# Designing a nanobody against a DUF6471 domain-containing protein

The target was a DUF6471 domain-containing protein from Betaproteobacteria.

Target sequence: MNRSPSKSVLLPQSYEAWELTAKELIETEMMRRNIRYKELSRMLEKVGIEESPGQINRKVNRKRFSAAFLLACLVAMGAKTISLE

Starting nanobody: EVQLLESGGGEVQPGGSLRLSCAASGFAFSYNAMSWYRQAPGKQREWVSTILVLGIKEYAESVKGRFTISRDNAKNTLYLQMSSLRAEDTAVYYCAKPIDSDASSPGPGELYWGQGTLVTVKP

Predicted starting complex, target first:
């Protein structure tokens, strides 16, 4: 079967593309600052969030984490703004 | 097989411009965030810019306002327009795409890298 069903097309602007974008926002901030999950785990602890590096990795890679988790990660890493352009 | 081939590097005077290209093949280009990195002699490779799947663009502070990342999904090509070049921009520039990471990865997904294209900004 070489034909993709409609849900698996992975088109830009699909819901899956937005889920991937949320993951990409965390990963890009990590890349900008050369932060790994171990460091991010320590940064999250400073803001009262206890997540092991493995827990963070799994959440980020599943792409279905909460908006609050996204905000906490970005703020903990020192992001002041995000661009959505 | 994934292939990333950078081009467009060369020598320029300070204040000059260059446009880098990266021809991509072997994967679904439009479904991948694409990045530029650079490595100056004796330094670690550093992140320059990323364009996300939906076209959101991110830049390292050192290049913001001077570099523009773009992509042409019909041609499977990533671009970096560099303007107002400075000696500190001298580096080998690499095109990169993420490898799908798994739960055992110690950081953001590993990257496939191109061979690089040299940009030299004369002192």
């Amino acid at each position: 079967m070489n034909r993709s069903p409609s849900k698996s097309v992975l088109l830009p602007q699909s819901y899956e593309a937005w889920e991937l974008t949320a993951k990409e926002l965390i990963e890009t901030e990590m890349m900008r600052r050369n932060i790994r999950y171990k460091e991010l785990s320590r940064m999250l602890e400073k803001v009262g969030i206890e997540e092991s590096p493995g827990q963070i990795n799994r959440k980020v890679n599943r792409k279905r984490f909460s908006a609050a988790f996204l905000l906490a990660c970005l703020v903990a890493m020192g992001a002041k703004t995000i661009s959505l352009e | 097989e994934v292939q990333l081939l950078e081009s467009g590097g060369g020598e320029v005077q300070p204040g000059g411009s260059l446009r880098l290209s990266c021809a991509a093949s072997g994967f679904a280009f439009s479904y991948n965030a694409m990045s530029w990195y650079r490595q100056a002699p004796g330094k670690q490779r550093e992140w320059v810019s990323t364009i996300l799947v939906l076209g959101i663009k991110e830049y390292a502070e050192s290049v913001k306002g001077r570099f523009t990342i773009s992509r042409d999904n019909a041609k499977n090509t990533l671009y970096l327009q560099m303007s107002s070049l400075r000696a500190e921009d001298t580096a080998v520039y690499y095109c990169a795409k993420p490898i799908d990471s798994d739960a055992s990865s110690p950081g953001p997904g590993e990257l496939y890298w191109g061979q690089g294209t040299l940009v030299t900004v004369k002192p």

Every structure and binding outcome here was predicted by a computer model, and none was measured.

Round 1. The replacement D102->S shortened and neutralized a residue in the binder's CDR3 loop (numbering is sequential along each chain). D102 had hydrogen-bonded through its backbone to target N57. Predicted binding was far weaker, and the starting design remained the current lead. The variant could not be placed reliably on the target. Since serine has the same backbone, the aspartate side chain may have mattered for loop shape or charge.

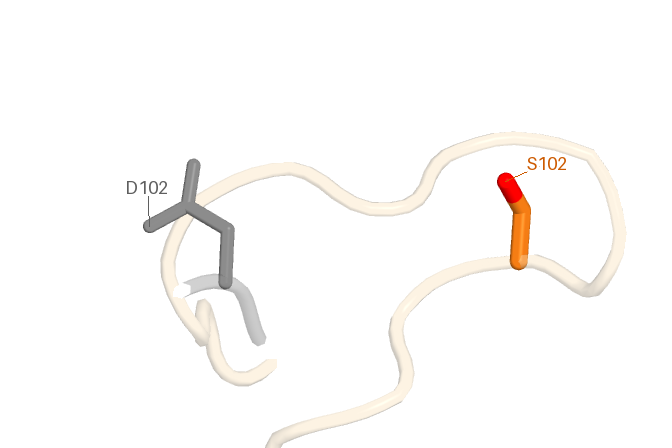
D102->S, with the old side chain gray and the new one orange; target residues, blue in close-ups, are too distant to appear here. Here and below, any dashes link polar atoms that lie close in one sampled model; the text counts only contacts that most of the models share.

Round 2. E58->Q in CDR2 was paired with S101->H in CDR3. E58 had rested against target T28 and formed a salt bridge with R32, while S101 had hydrogen-bonded to target N61. The prediction hardly moved, and neither replacement was kept. Q58 hydrogen-bonded to T28, and H101 only grazed target E27 and N61. New contacts elsewhere, including binder L111 against target M31, may have offset the lost bonds.

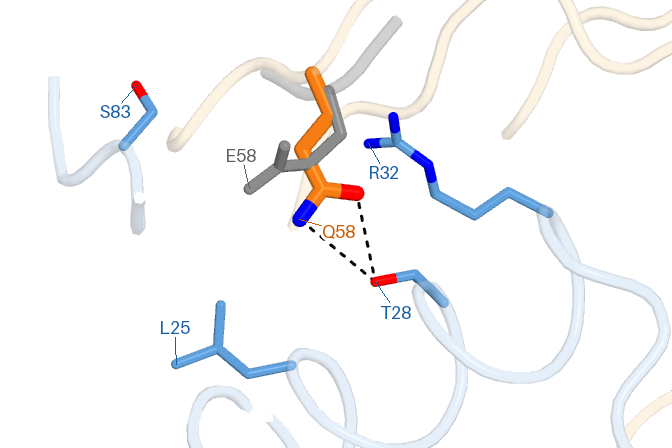
E58->Q beside target L25, T28, R32 and S83.

Round 3. P106->Y replaced a CDR3 proline that had shared a backbone hydrogen bond with target Y37. The variant came out about level with the current lead and was set aside. Y106 preserved that bond and added a backbone bond to target R36, but binder S101 and A103 lost theirs to target N61 and N57. The loop apparently traded contacts of similar worth.

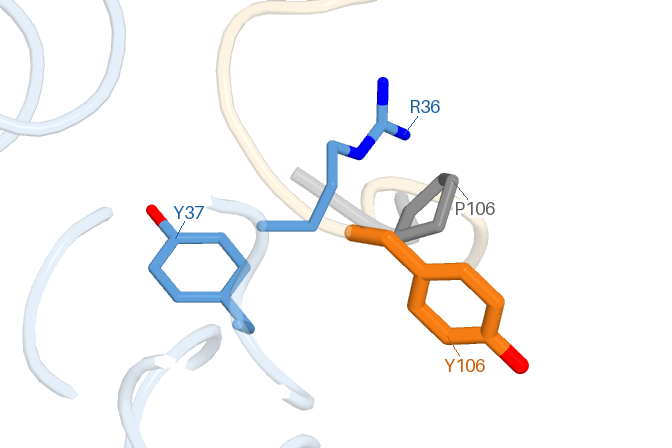
P106->Y with target R36 and Y37.

Round 4. In CDR1, Y31->R put a positive charge where tyrosine had lain against target V9 and L11. Predicted binding was essentially unchanged, so tyrosine stayed. R31 formed a salt bridge with target E16, which plausibly made up for the hydrophobic packing it gave up.

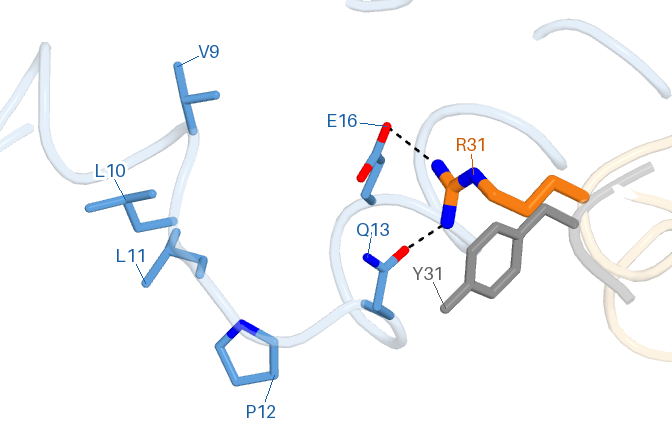
Y31->R near target V9, L11 and E16.

Round 5. Y31->P in CDR1 came together with L52->K in CDR2. Y31 had touched target V9 and L11, and L52 had packed against target E24 and L25. This pair fell far behind in the prediction and was dropped. No dependable bound arrangement emerged. Proline could have distorted CDR1, or lysine could have buried a charge unfavorably, but their effects could not be separated.

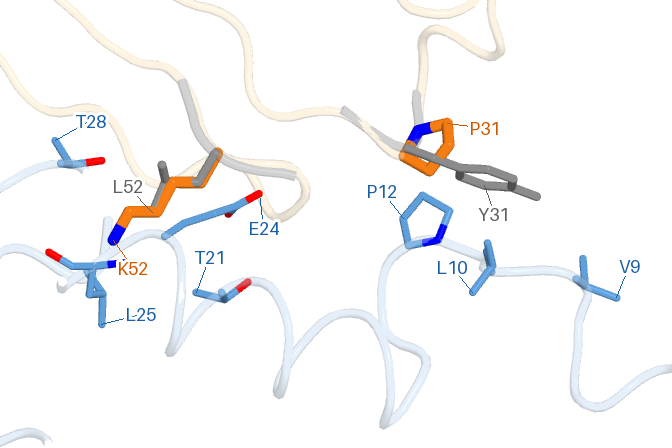
Y31->P and L52->K, with target residues including V9, E24 and L25.

Round 6. S104->V and G107->H enlarged two small CDR3 residues. S104 had only brushed target N57, and G107 had made slight contact with target R36 and Y37. Predicted binding was much weaker, and both were discarded. The model found no convincing placement for this variant. Added bulk may have disturbed the loop's shape, though either replacement could have been responsible.

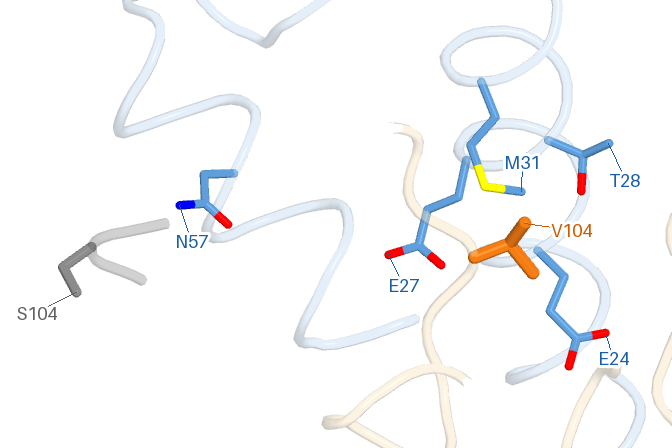
S104->V, shown with target E24, E27, T28, M31 and N57.

Round 7. A33->L lengthened a CDR1 side chain that had sat against target E24. The variant came out ahead in the prediction and became the current lead. L33 still touched E24, and binder T50 took over from W47 against target T28, while CDR3 lost backbone bonds to target N57 and Y37. Leucine probably filled the space against the target helix better than alanine did. Even a charged residue such as E24 has a hydrocarbon stem on which a nonpolar side chain can rest.

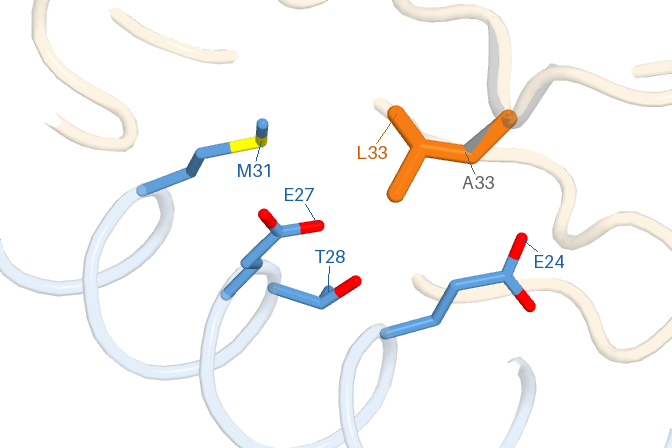
A33->L facing target E24, E27, T28 and M31.

Round 8. G55->P altered a CDR2 glycine that had made only glancing contact with target E85. Binding was predicted to be far weaker, and glycine was retained. P55 lightly touched target L10, L11 and E85. Its neighbors shifted: binder V53 lost target L11, and L54 moved from target A17 to P12 and T21. Glycine allows backbone angles that proline forbids, so the replacement likely reshaped the turn presenting these side chains.

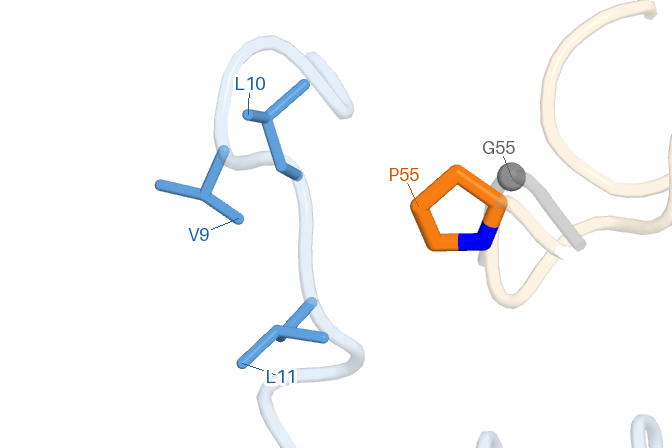
G55->P near target V9, L10 and L11.

Round 9. L52->I exchanged the CDR2 leucine lying against target E24 for its isomer. It came out behind in the prediction and was not kept. I52 still reached E24, but binder V53 lost its packing with target L11. Isoleucine branches closer to the backbone, which may have nudged the adjacent residue out of place despite the unchanged size and hydrophobicity.

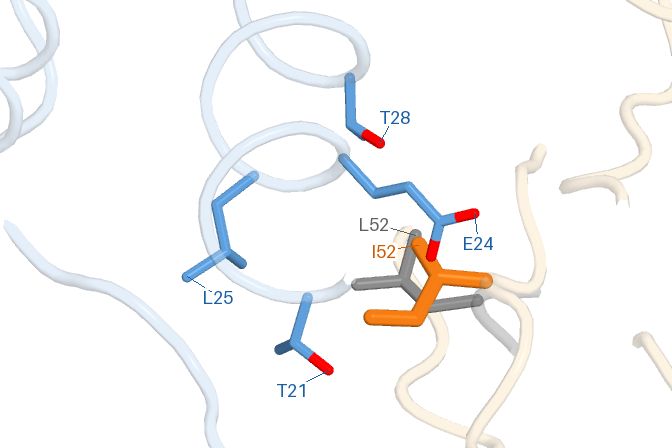
L52->I beside target T21, E24, L25 and T28.

Round 10. L33->T put a smaller, polar residue in place of the CDR1 leucine resting on target E24. Predicted binding weakened sharply, so leucine stayed. There was no trustworthy complex to inspect. Together with round 7, however, the result suggested that this position needed nonpolar reach, which the short, hydroxyl-bearing threonine could not supply.

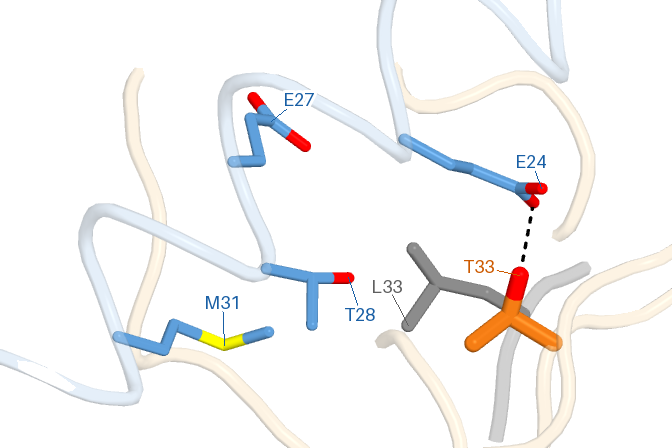
L33->T with target E24, E27, T28 and M31.

Round 11. S104->D added a negative charge in CDR3, where serine had just skimmed target N57. Predicted binding was stronger, and D104 joined L33 in the current lead. The aspartate touched N57 just as lightly, and binder L54 gained contact with target Q13. These contacts did not clearly explain the gain. Attraction to nearby target R58 or a steadier loop might have contributed.

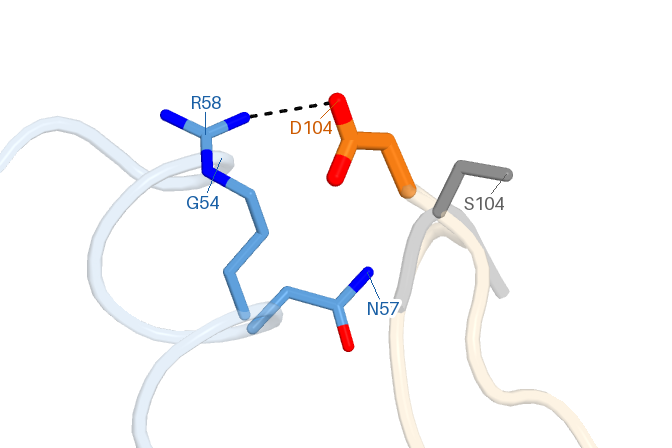
S104->D near target G54, N57 and R58.

Round 12. E58->Q, this time alone, neutralized the CDR2 glutamate that had packed against target T28 and paired with R32. The variant trailed the current lead in the prediction and was dropped. Q58 made only faint contact with target L25, T28 and S83, while binder Y31 and V53 lost their hold on target L11. The salt bridge seemingly went uncompensated here, whereas in round 2, in a different sequence background, glutamine had hydrogen-bonded to T28.

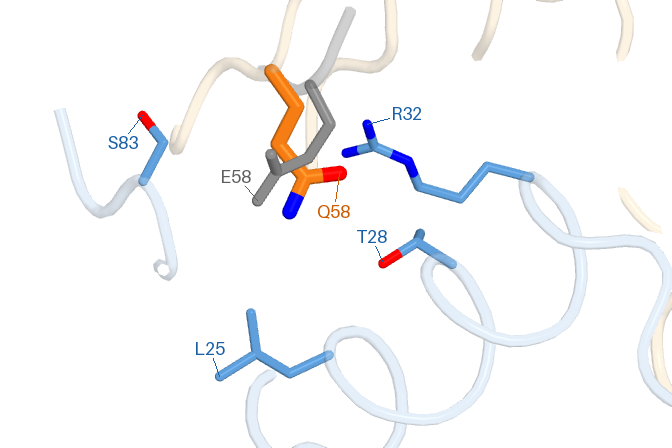
E58->Q among target L25, T28, R32 and S83.

Round 13. S105->G and G107->N were made together in CDR3. S105 had lightly touched target Y37 and N57, and G107 had grazed the same tyrosine. Predicted binding stayed about the same, and the pair was not adopted. G105 made a backbone hydrogen bond to N57, while N107 found no lasting partner. Both positions appeared fairly tolerant, although opposing effects could have cancelled.

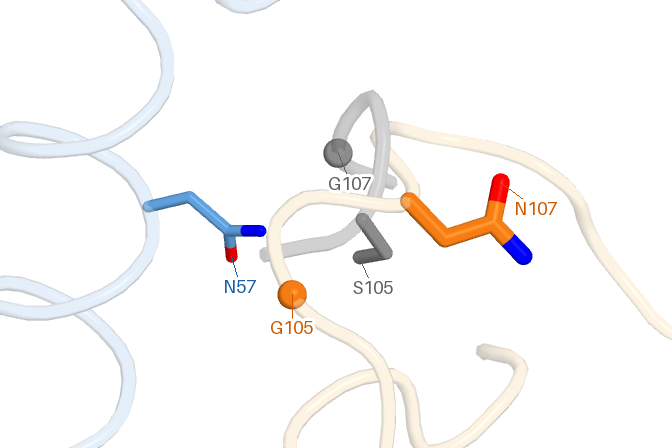
S105->G and G107->N with target N57.

Round 14. E58->Y in CDR2 was combined with G107->N in CDR3. E58 had contacted target T28 and salt-bridged to R32, and G107 had scarcely reached target Y37. The combination came out ahead in the prediction, and both replacements entered the current lead. Y58 lay against target L25, T28 and S83 and hydrogen-bonded to the S83 backbone, while binder I56 gained contact with target E85. N107 again had no stable contact. The aromatic ring's broad packing was the likelier source of the gain, but tyrosine was not tested alone.

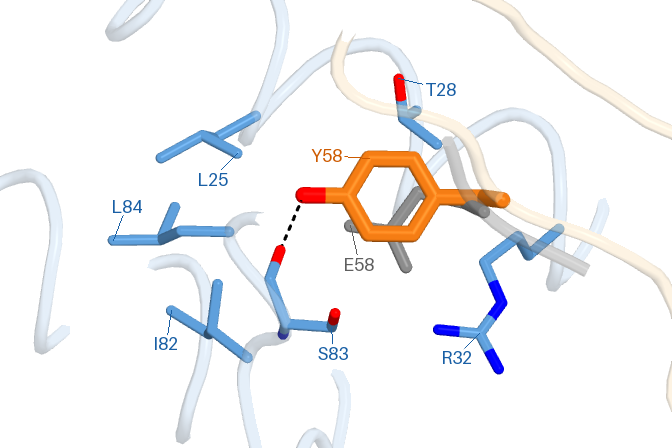
E58->Y among target L25, T28, R32, I82, S83 and L84.

Round 15. L33->A restored the original CDR1 alanine where leucine now touched both target E24 and M31. Predicted binding was far weaker, and the current lead kept L33. Alanine reached only E24. Binder Y37 also lost M31, and binder V53 and L54 lost, respectively, a backbone bond and packing with target L11. Leucine thus seemed to support the fit well beyond its own contacts.

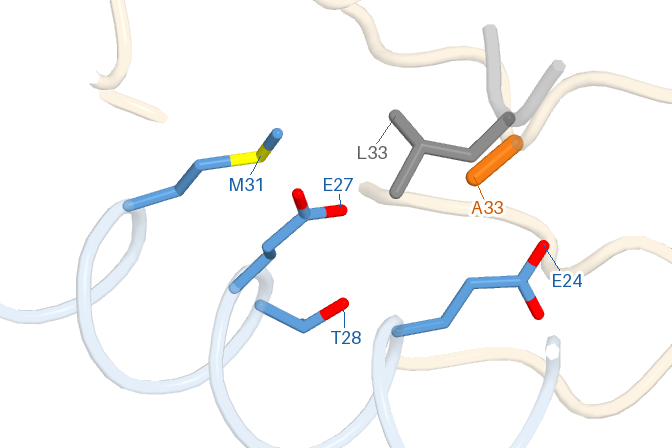
L33->A facing target E24, E27, T28 and M31.

Round 16. L54->S changed a CDR2 leucine that had nestled among target L11, Q13, A17 and W18. The prediction put this variant behind, and it was set aside. S54 packed only against target P12, and binder Y31 and V53 lost their contacts with L11. Serine was probably too small and polar to fill this largely hydrophobic patch and hold the adjoining target loop in place.

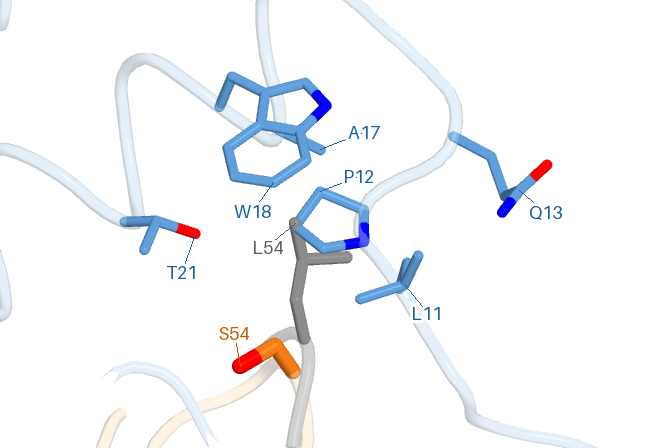
L54->S with target L11, P12, Q13, A17, W18 and T21.

Round 17. Y31->D in CDR1 accompanied D100->R in CDR3. Y31 had leaned on target L11, whereas D100 had no consistent target contact. Weaker binding was predicted, and neither was carried forward. D31 only brushed target L20, R100 sat near the likewise positive target K63, and binder V53 lost its backbone bond and packing with L11. Lost packing, charge repulsion or both could have accounted for the decline.

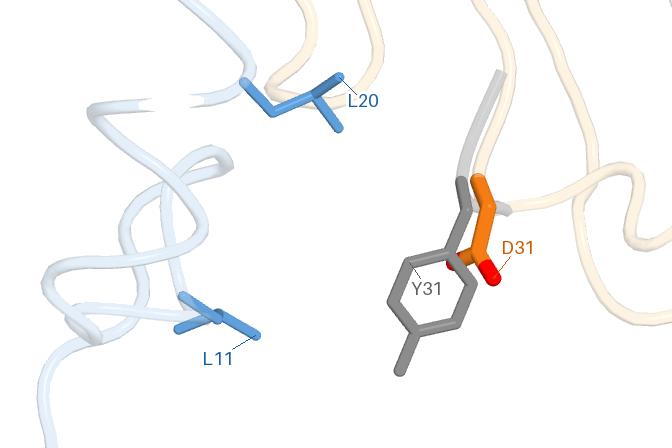
Y31->D near target L11 and L20.

Round 18. Y31->D was made alone, removing the CDR1 ring that had rested on target L11. It too came out behind in the prediction, leaving the current lead unchanged. D31 made no persistent contact, and binder V53 and L54 both lost L11. Aspartate was therefore enough to cause a predicted loss without R100. Unlike the arginine of round 4, it apparently offered nothing in exchange for the tyrosine's packing.

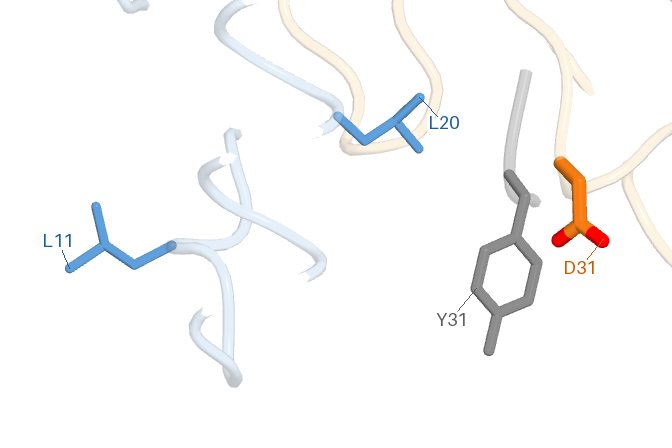
Y31->D shown with target L11 and L20.

The best design overall came from round 14 and carried A33->L, E58->Y, S104->D and G107->N. Its predicted binding was far stronger than that of the starting nanobody, and its interface was modelled with confidence.

Final sequence: EVQLLESGGGEVQPGGSLRLSCAASGFAFSYNLMSWYRQAPGKQREWVSTILVLGIKYYAESVKGRFTISRDNAKNTLYLQMSSLRAEDTAVYYCAKPIDSDADSPNPGELYWGQGTLVTVKP

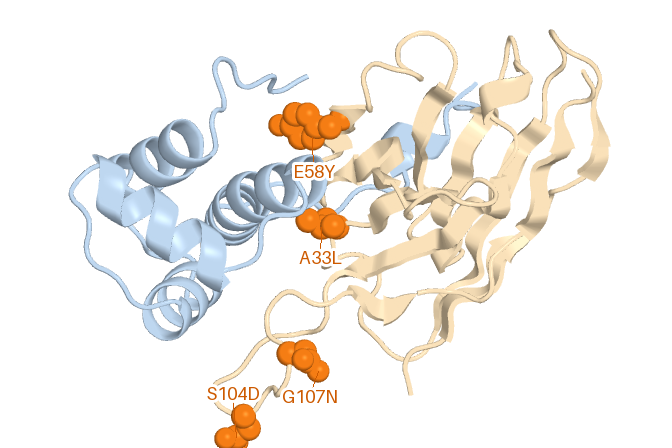
The whole final complex, with the target pale blue, the binder pale orange and side chains that differ from the start as orange spheres.

Against this target, the predictions favored nonpolar packing along the helix bearing E24, L25, T28 and M31. Binder position 33 did best with leucine, and position 52 preferred leucine to isoleucine. At position 58, a tyrosine spanning the helix and target S83 was favored over the salt-bridging glutamate, at least alongside N107.

The predictions also favored a hold on the target loop around L11. This came from binder Y31, the backbone and side chain of V53, and the hydrophobic L54, probably helped by a flexible G55. Framework residues R71 to N73 extended the contact to target V9 and L10. In CDR3, aspartate was preferred to serine at both 102 and 104, while P108, E110 and L111 met target N57, R36 and M31, respectively.

The choices to avoid, according to the predictions, were short side chains at binder positions 33 and 54, aspartate at 31, proline at 55, and giving up the salt bridge at 58 without gaining contacts in return.